# Nanobody design against a Saprospirales DUF2007 domain-containing protein

The target is a DUF2007 domain-containing protein from Saprospirales.

Target sequence: MEMETIFISVSELKVMTAMHLLKEAGITAHHINKMDSAHANIFGEIQIIVHKEDEDKARVILQEAEII

Starting nanobody, numbered sequentially along the chain: QVQLVESGGGSVQAGGSLRLSCAASGSTFILDIMGWYRQAPGKQRELVAAIEVLGDTKYADFVKGRFTISRDNAKNTVYLQMNSLKPEDTAVYYCKAAYISYGRGLRVYDYWGQGTQVTVSS

A model of the two together, with the target as the first chain:
Amino acid sequence: MEMETIFISVSELKVMTAMHLLKEAGITAHHINKMDSAHANIFGEIQIIVHKEDEDKARVILQEAEII
Amino acid sequence: QVQLVESGGGSVQAGGSLRLSCAASGSTFILDIMGWYRQAPGKQRELVAAIEVLGDTKYADFVKGRFTISRDNAKNTVYLQMNSLKPEDTAVYYCKAAYISYGRGLRVYDYWGQGTQVTVSS
Repeated sequence: MEMETIFISVSELKVMTAMHLLKEAGITAHHINKMDSAHANIFGEIQIIVHKEDEDKARVILQEAEII
Repeated sequence: QVQLVESGGGSVQAGGSLRLSCAASGSTFILDIMGWYRQAPGKQRELVAAIEVLGDTKYADFVKGRFTISRDNAKNTVYLQMNSLKPEDTAVYYCKAAYISYGRGLRVYDYWGQGTQVTVSS
């Protein structure tokens, strides 16, 4: 049940690419957008979260794809 | 400690141009995201533009192609070229940067500059 952030980007394209790769690997992933309000201290970055047990596998996948 | 120092602000007439710079010092690592916020008196601080280490960018809708963000990774420096300036662009412009550590658990370290004033006269 515990979720971990494994990737942060301001690029929607990078986020969607990463989500696709994780889904193809059978990893449950969600993206959340911190720029969902007019708060001045937000970059508008999008976070990808996965279950804690998938964190290491997800990170390896994104590293091999040169996303991180 | 990482310190962000802005420069390039000032006063210009409407239609003019300014180029903002923000240099990060005290870091042995490349900052993952650098960008600019602005705040006019009595208003909330709002994102202007952000750029990632590999060059991907994000612009606020109000920019409408008038501003261009760029960075020099070797100098840990971000730039904002501001063209076709309007009086409504008058604000304090703040540099912001983030470092993302992928160690055991992802960690984000945020840094802010002290701001530089941009004033656009009609």

No experiment backs the structures or binding outcomes described here; all are computed predictions.

1. The binder swaps D56N and G103E are together predicted to be damaging. In the parent sequence, D56 in CDR2 rests against target S11 and forms a salt bridge with target K14, while G103 in CDR3 grazes target R59. Asparagine keeps the size of aspartate but removes its charge, and glutamate adds a side chain where there was none. The variant cannot be placed reliably on the target, and either swap could be responsible. Neither is kept.

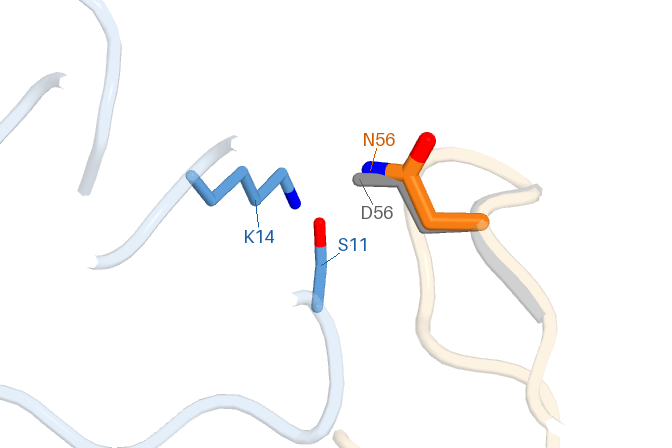
D56N is laid onto the parent's pose near target S11 and K14, with the old side chain in gray, the new one in orange and target residues in blue. Each close-up shows one of several predicted models, with close polar atoms joined by dashes; the discussion ignores those that don't recur across predictions.

2. D56Q alone is also predicted to be damaging. Glutamine is longer than aspartate and neutral, so it cannot form the salt bridge with target K14. That may be the cost in this parent sequence, although the variant's binding geometry is too uncertain to confirm it. The binder retains D56.

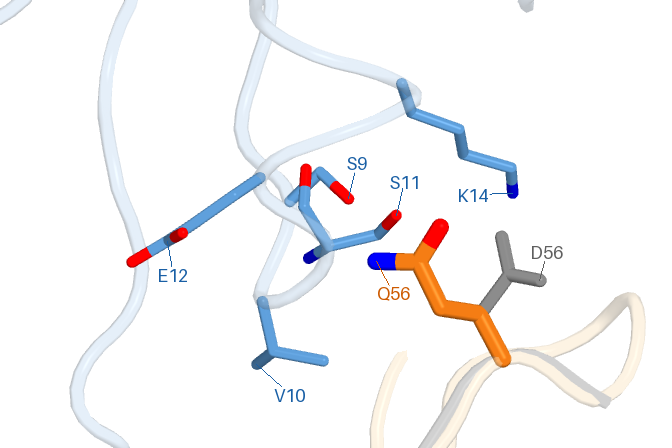
D56Q is overlaid on the parent's pose beside target S9 through E12 and K14.

3. Pairing L54F in CDR2 with G105P in CDR3 is predicted to be advantageous. Neither position does much directly: binder L54 only brushes target K14, and F54 has no consistent partner, while position 105 trades glancing contacts with target E55 and R59 for one with target E4. Nearby, however, the backbone of binder Y102 gains a hydrogen bond to target R59, and binder R104 settles against the same arginine. Proline may stiffen CDR3 in a useful shape, though its effect cannot be separated from that of L54F. Both swaps enter the parent sequence.

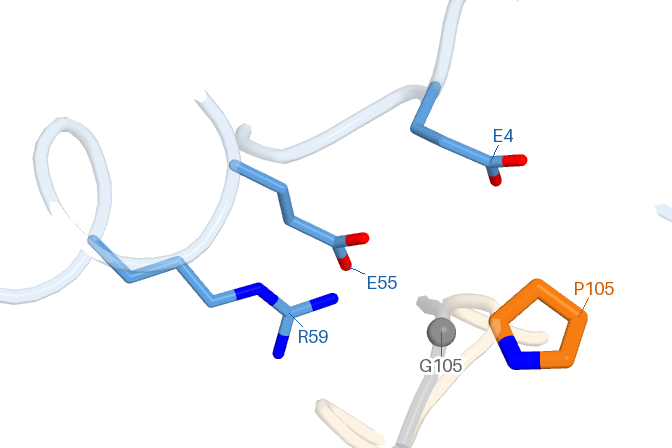
G105P is shown with target E4, E55 and R59.

4. The variant with E52L and D110I is predicted to be severely damaging. Binder E52 in CDR2 lies against target S9 and V10, hydrogen-bonds to S9 and the V10 backbone, and makes a salt bridge with target K14. Binder D110 in CDR3 has no lasting target contact. A leucine side chain can supply none of the polar bonds, which makes E52L a plausible cause, but the variant has no dependable pose and D110I may contribute. Both are dropped.

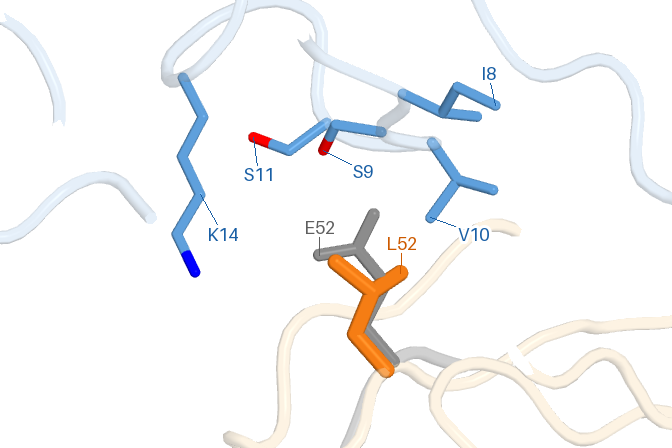
E52L appears beside target I8 through S11 and K14.

5. K96V, at the base of CDR3, is predicted to be strongly damaging. Binder K96 lies against target I42 and F43, and the valine variant yields no trustworthy placement. The contacts do not explain so large a loss, since valine is chemically suited to these hydrophobic neighbours. The parent sequence is unchanged.

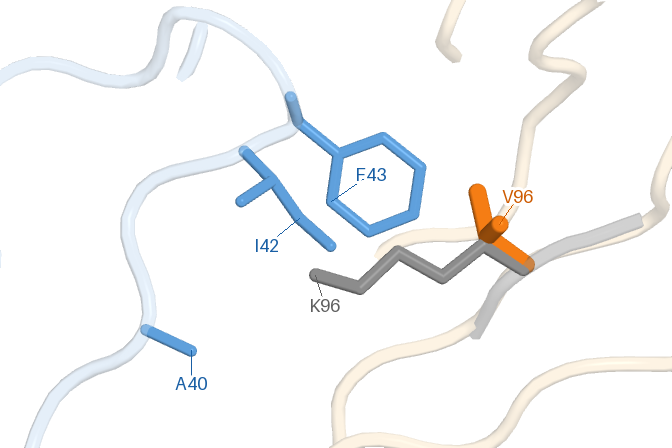
K96V is superimposed on the parent's pose near target A40, I42 and F43.

6. Combining P105S with L106I is predicted to be highly damaging. Binder P105 only skims target E4, but binder L106 nestles against T5, I6 and I8 on a target strand, and its backbone hydrogen-bonds to target H39. Serine frees the backbone that proline restrains, and isoleucine moves the side-chain branch closer to the main chain. Either could upset this part of CDR3, though the new contacts cannot be modelled with confidence. The pair is discarded.

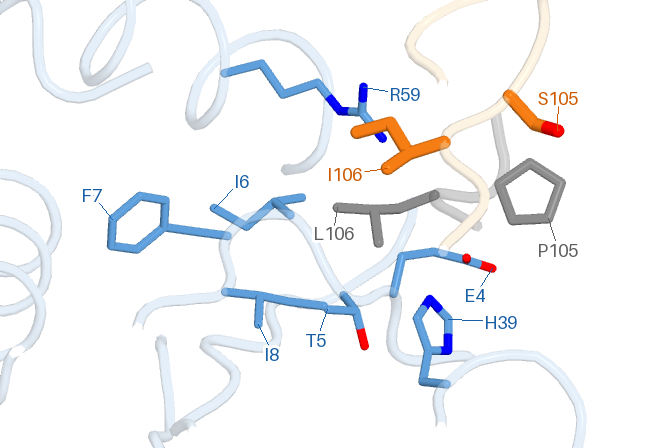
L106I and P105S are laid onto the parent's pose alongside target E4 through I8, H39 and R59.

7. Y102E in CDR3 is predicted to be severely damaging. The binder's tyrosine leans on target I68 while its backbone bonds to target R59. An acid might seem a good match for the nearby arginine, but no reliable pose emerges for this variant. A likely reading is that the site prefers a broad aromatic surface, which glutamate lacks. Y102 stays.

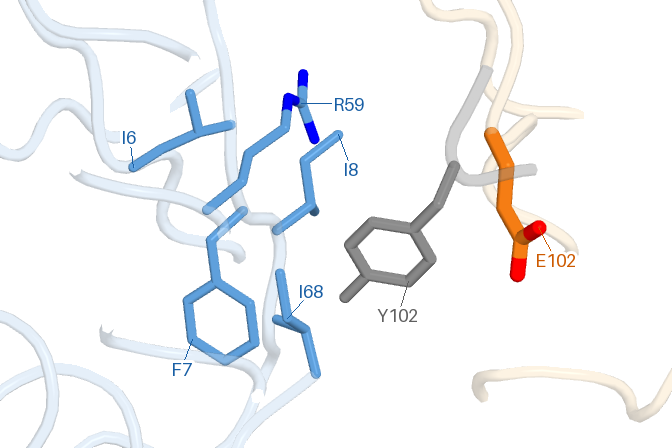
Y102E is shown among target I6, F7, I8, R59 and I68.

8. The CDR3 swap A97N is predicted to be damaging. Binder A97 makes only marginal contact with target F43, and the variant's placement is uncertain, so the contacts say little. A larger, polar side chain may fit poorly at the base of the loop. The parent sequence keeps alanine.

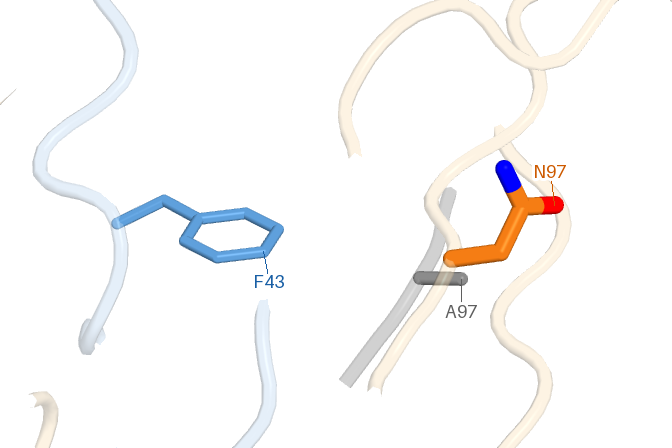
A97N is shown near target F43.

9. Together, I33F and G103R are predicted to be damaging. Binder I33 in CDR1 touches target V10 and F43, and phenylalanine extends that reach to target I8 and S9. Meanwhile, the backbone hydrogen bond from binder G103 to target R59 gives way to a faint contact, and binder D56 no longer packs against target K14. Arginine may disturb the loop or be repelled by R59, and the larger ring may crowd its site. Neither effect is isolated, and neither swap is carried forward.

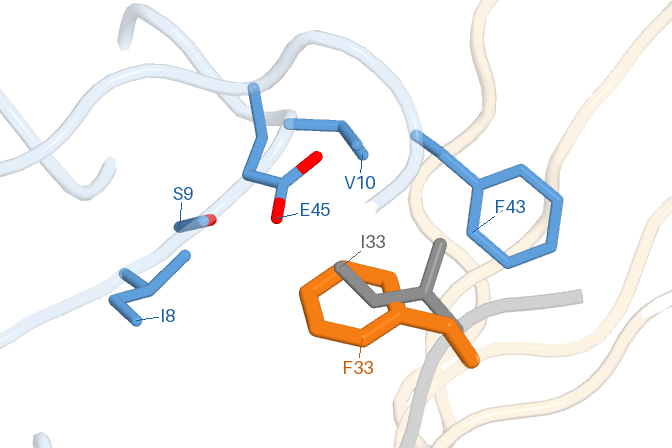
I33F is drawn with target I8, S9, V10, F43 and E45.

10. D56P with G103Y is predicted to be damaging. Binder P56 still meets target S11 but gives up both the packing and the salt bridge with target K14. Binder Y103 loses glycine's backbone hydrogen bond to target R59 and hardly reaches that residue, and binder R104 stops resting on it. Weaker engagement of either K14 or R59 could account for the result. The parent sequence stands.

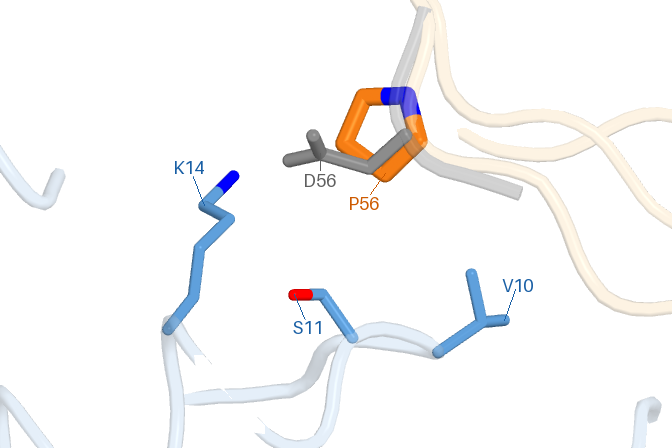
D56P appears next to target V10, S11 and K14.

11. D110N is predicted to be advantageous. Neither aspartate nor asparagine at this binder position holds a steady contact with the target, so direct contacts do not explain the gain. Removing a negative charge may suit a target that is acidic overall, or may alter how CDR3 sits. This variant becomes the parent sequence.

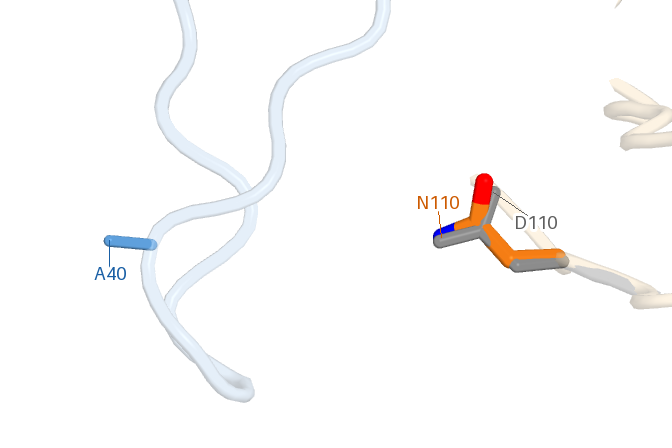
D110N is shown with target A40.

12. I100R in CDR3 is predicted to be damaging. Arginine preserves isoleucine's contact with target I8 and adds a hydrogen bond to the I8 backbone and a salt bridge with target E45. Elsewhere, binder I33 exchanges its contact with target V10 for one with E45, and binder E52 loses its salt bridge with target K14. The new polar bonds apparently do not repay the disturbance around V10 and K14. I100 is retained.

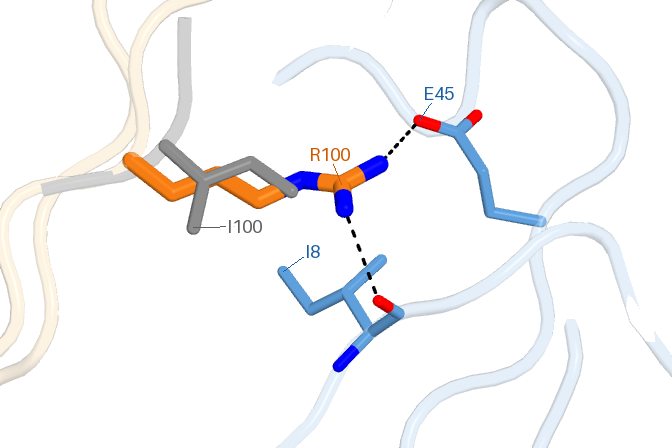
I100R is drawn with target I8 and E45.

13. K96V, made again on the current parent sequence, is predicted to be advantageous. Valine sits against target F43 as lysine does, while binder K58 gains a hydrogen bond to the F43 backbone and binder W112 gains contact with target I42. The only sequence difference from variant 5 is D110N, so the effect of K96V depends on position 110. One possibility is that binder K96 balances the charge of D110 and becomes dispensable once that acid is gone. V96 is carried forward.

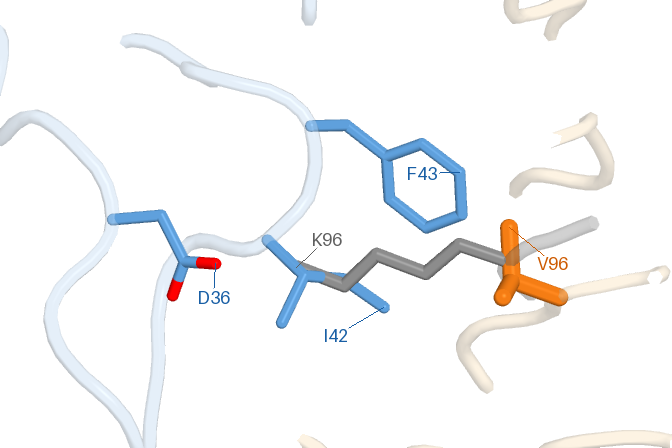
K96V is shown beside target D36, I42 and F43.

14. Y102I is predicted to be strongly damaging. Isoleucine holds neither the tyrosine's contact with target I68 nor its backbone hydrogen bond to target R59, and binder D56 also loses a hydrogen bond to target S11. Taken with Y102E, this suggests that hydrophobicity alone is not enough and that the reach or flat shape of tyrosine matters. The swap is not kept.

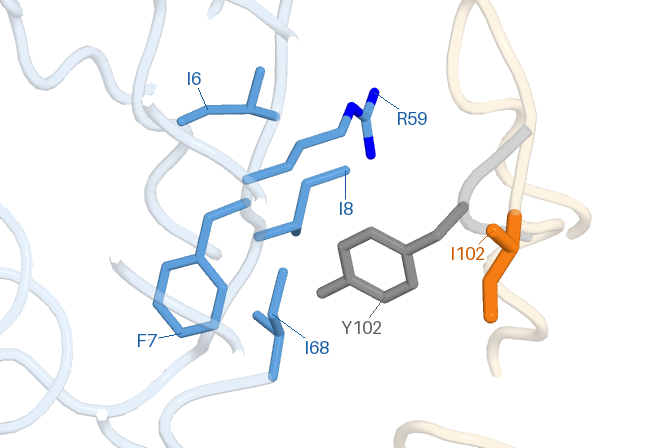
Y102I appears with target I6, F7, I8, R59 and I68.

15. The single swap E52F is predicted to be highly damaging. Phenylalanine still covers target S9 and V10, but the hydrogen bonds to S9 and the V10 backbone disappear, along with the salt bridge to target K14. Because the packing survives, the polar bonds are probably what makes glutamate valuable, a reading that also fits variant 4. The binder keeps E52.

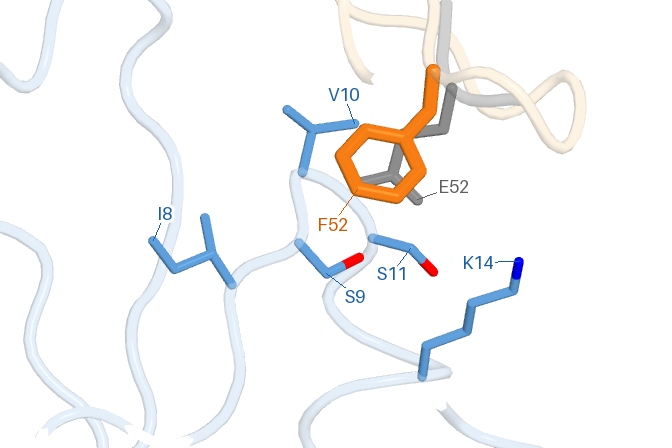
E52F is shown against target I8 through S11 and K14.

16. A variant carrying I33A and K58H is predicted to be damaging. Binder A33 still touches target F43 but no longer reaches target V10. In CDR2, binder K58 hydrogen-bonds to the backbone of target F43 and G44, whereas histidine only grazes F43. Both swaps shorten a side chain and give up contacts, so either may contribute. Both are set aside.

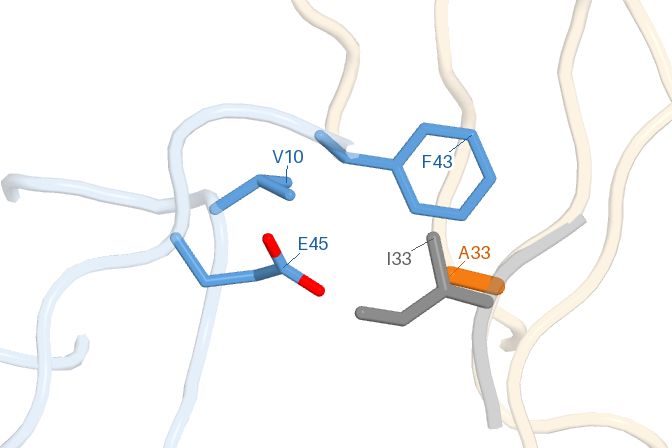
I33A is drawn near target V10, F43 and E45.

17. A50P and D56Q, both in CDR2, are jointly predicted to be advantageous. Binder A50 contacts target F43, and proline reaches target V10 as well. Binder Q56 stays against target S11 and K14 but lacks aspartate's hydrogen bond and salt bridge. Binder K58 also loses its bond to the target F43 backbone, and binder R104 its salt bridge with target E55. Better filling of the hydrophobic patch may outweigh these losses. However, the parent sequence has changed since D56Q was tried alone in variant 2, so the gain cannot be assigned to proline alone. Both swaps are kept.

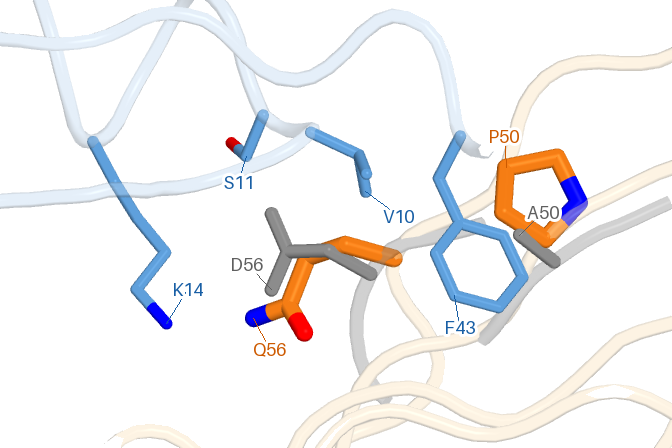
D56Q and A50P are shown with target V10, S11, K14 and F43.

Variant 17 is the best design overall, carrying A50P, L54F, D56Q, K96V, G105P and D110N. It is predicted to be far better than the starting nanobody, and its interface is modelled with confidence.

Final sequence: QVQLVESGGGSVQAGGSLRLSCAASGSTFILDIMGWYRQAPGKQRELVAPIEVFGQTKYADFVKGRFTISRDNAKNTVYLQMNSLKPEDTAVYYCVAAYISYGRPLRVYNYWGQGTQVTVSS

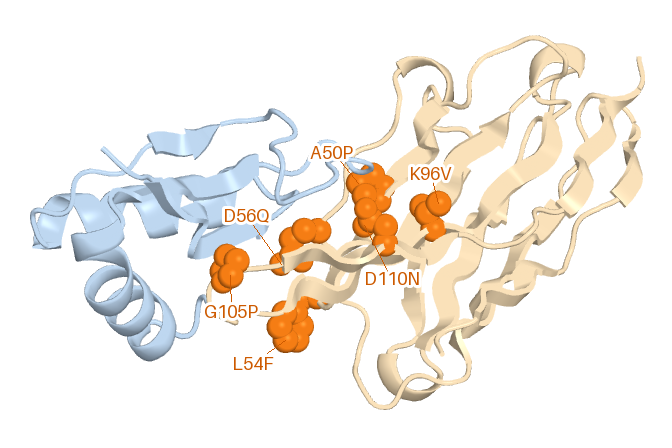
The whole final complex shows the target in pale blue and the binder in pale orange, with side chains that differ from the start as orange spheres.

For this target, the predictions favor hydrophobic cover over its loop residues V10, I42 and F43. Binder I33, L47, P50, V96 and A98 surround F43, with I33 and P50 also reaching V10, while binder Y37, N110 and W112 meet I42. Beside this patch, they favor glutamate at binder position 52, bonding to target S9, the V10 backbone and K14. In CDR3, the favored arrangement has aliphatic I100 and L106 on the target strand around I8, aromatic Y102 on target I68, and the backbones of Y102 and G103 bonded to target R59.

The predictions weigh most heavily against hydrophobic replacements for binder E52, against giving up the tyrosine at 102, and against the P105S and L106I pair. They also disfavor asparagine at 97 and arginine at 100. Every variant that replaces binder I33 or G103 fares worse, though always alongside another swap. Some preferences depend on the rest of the binder: valine at 96 is favored with N110 but strongly disfavored with D110, and glutamine at 56 is favored only in the later sequence, where it arrives with P50.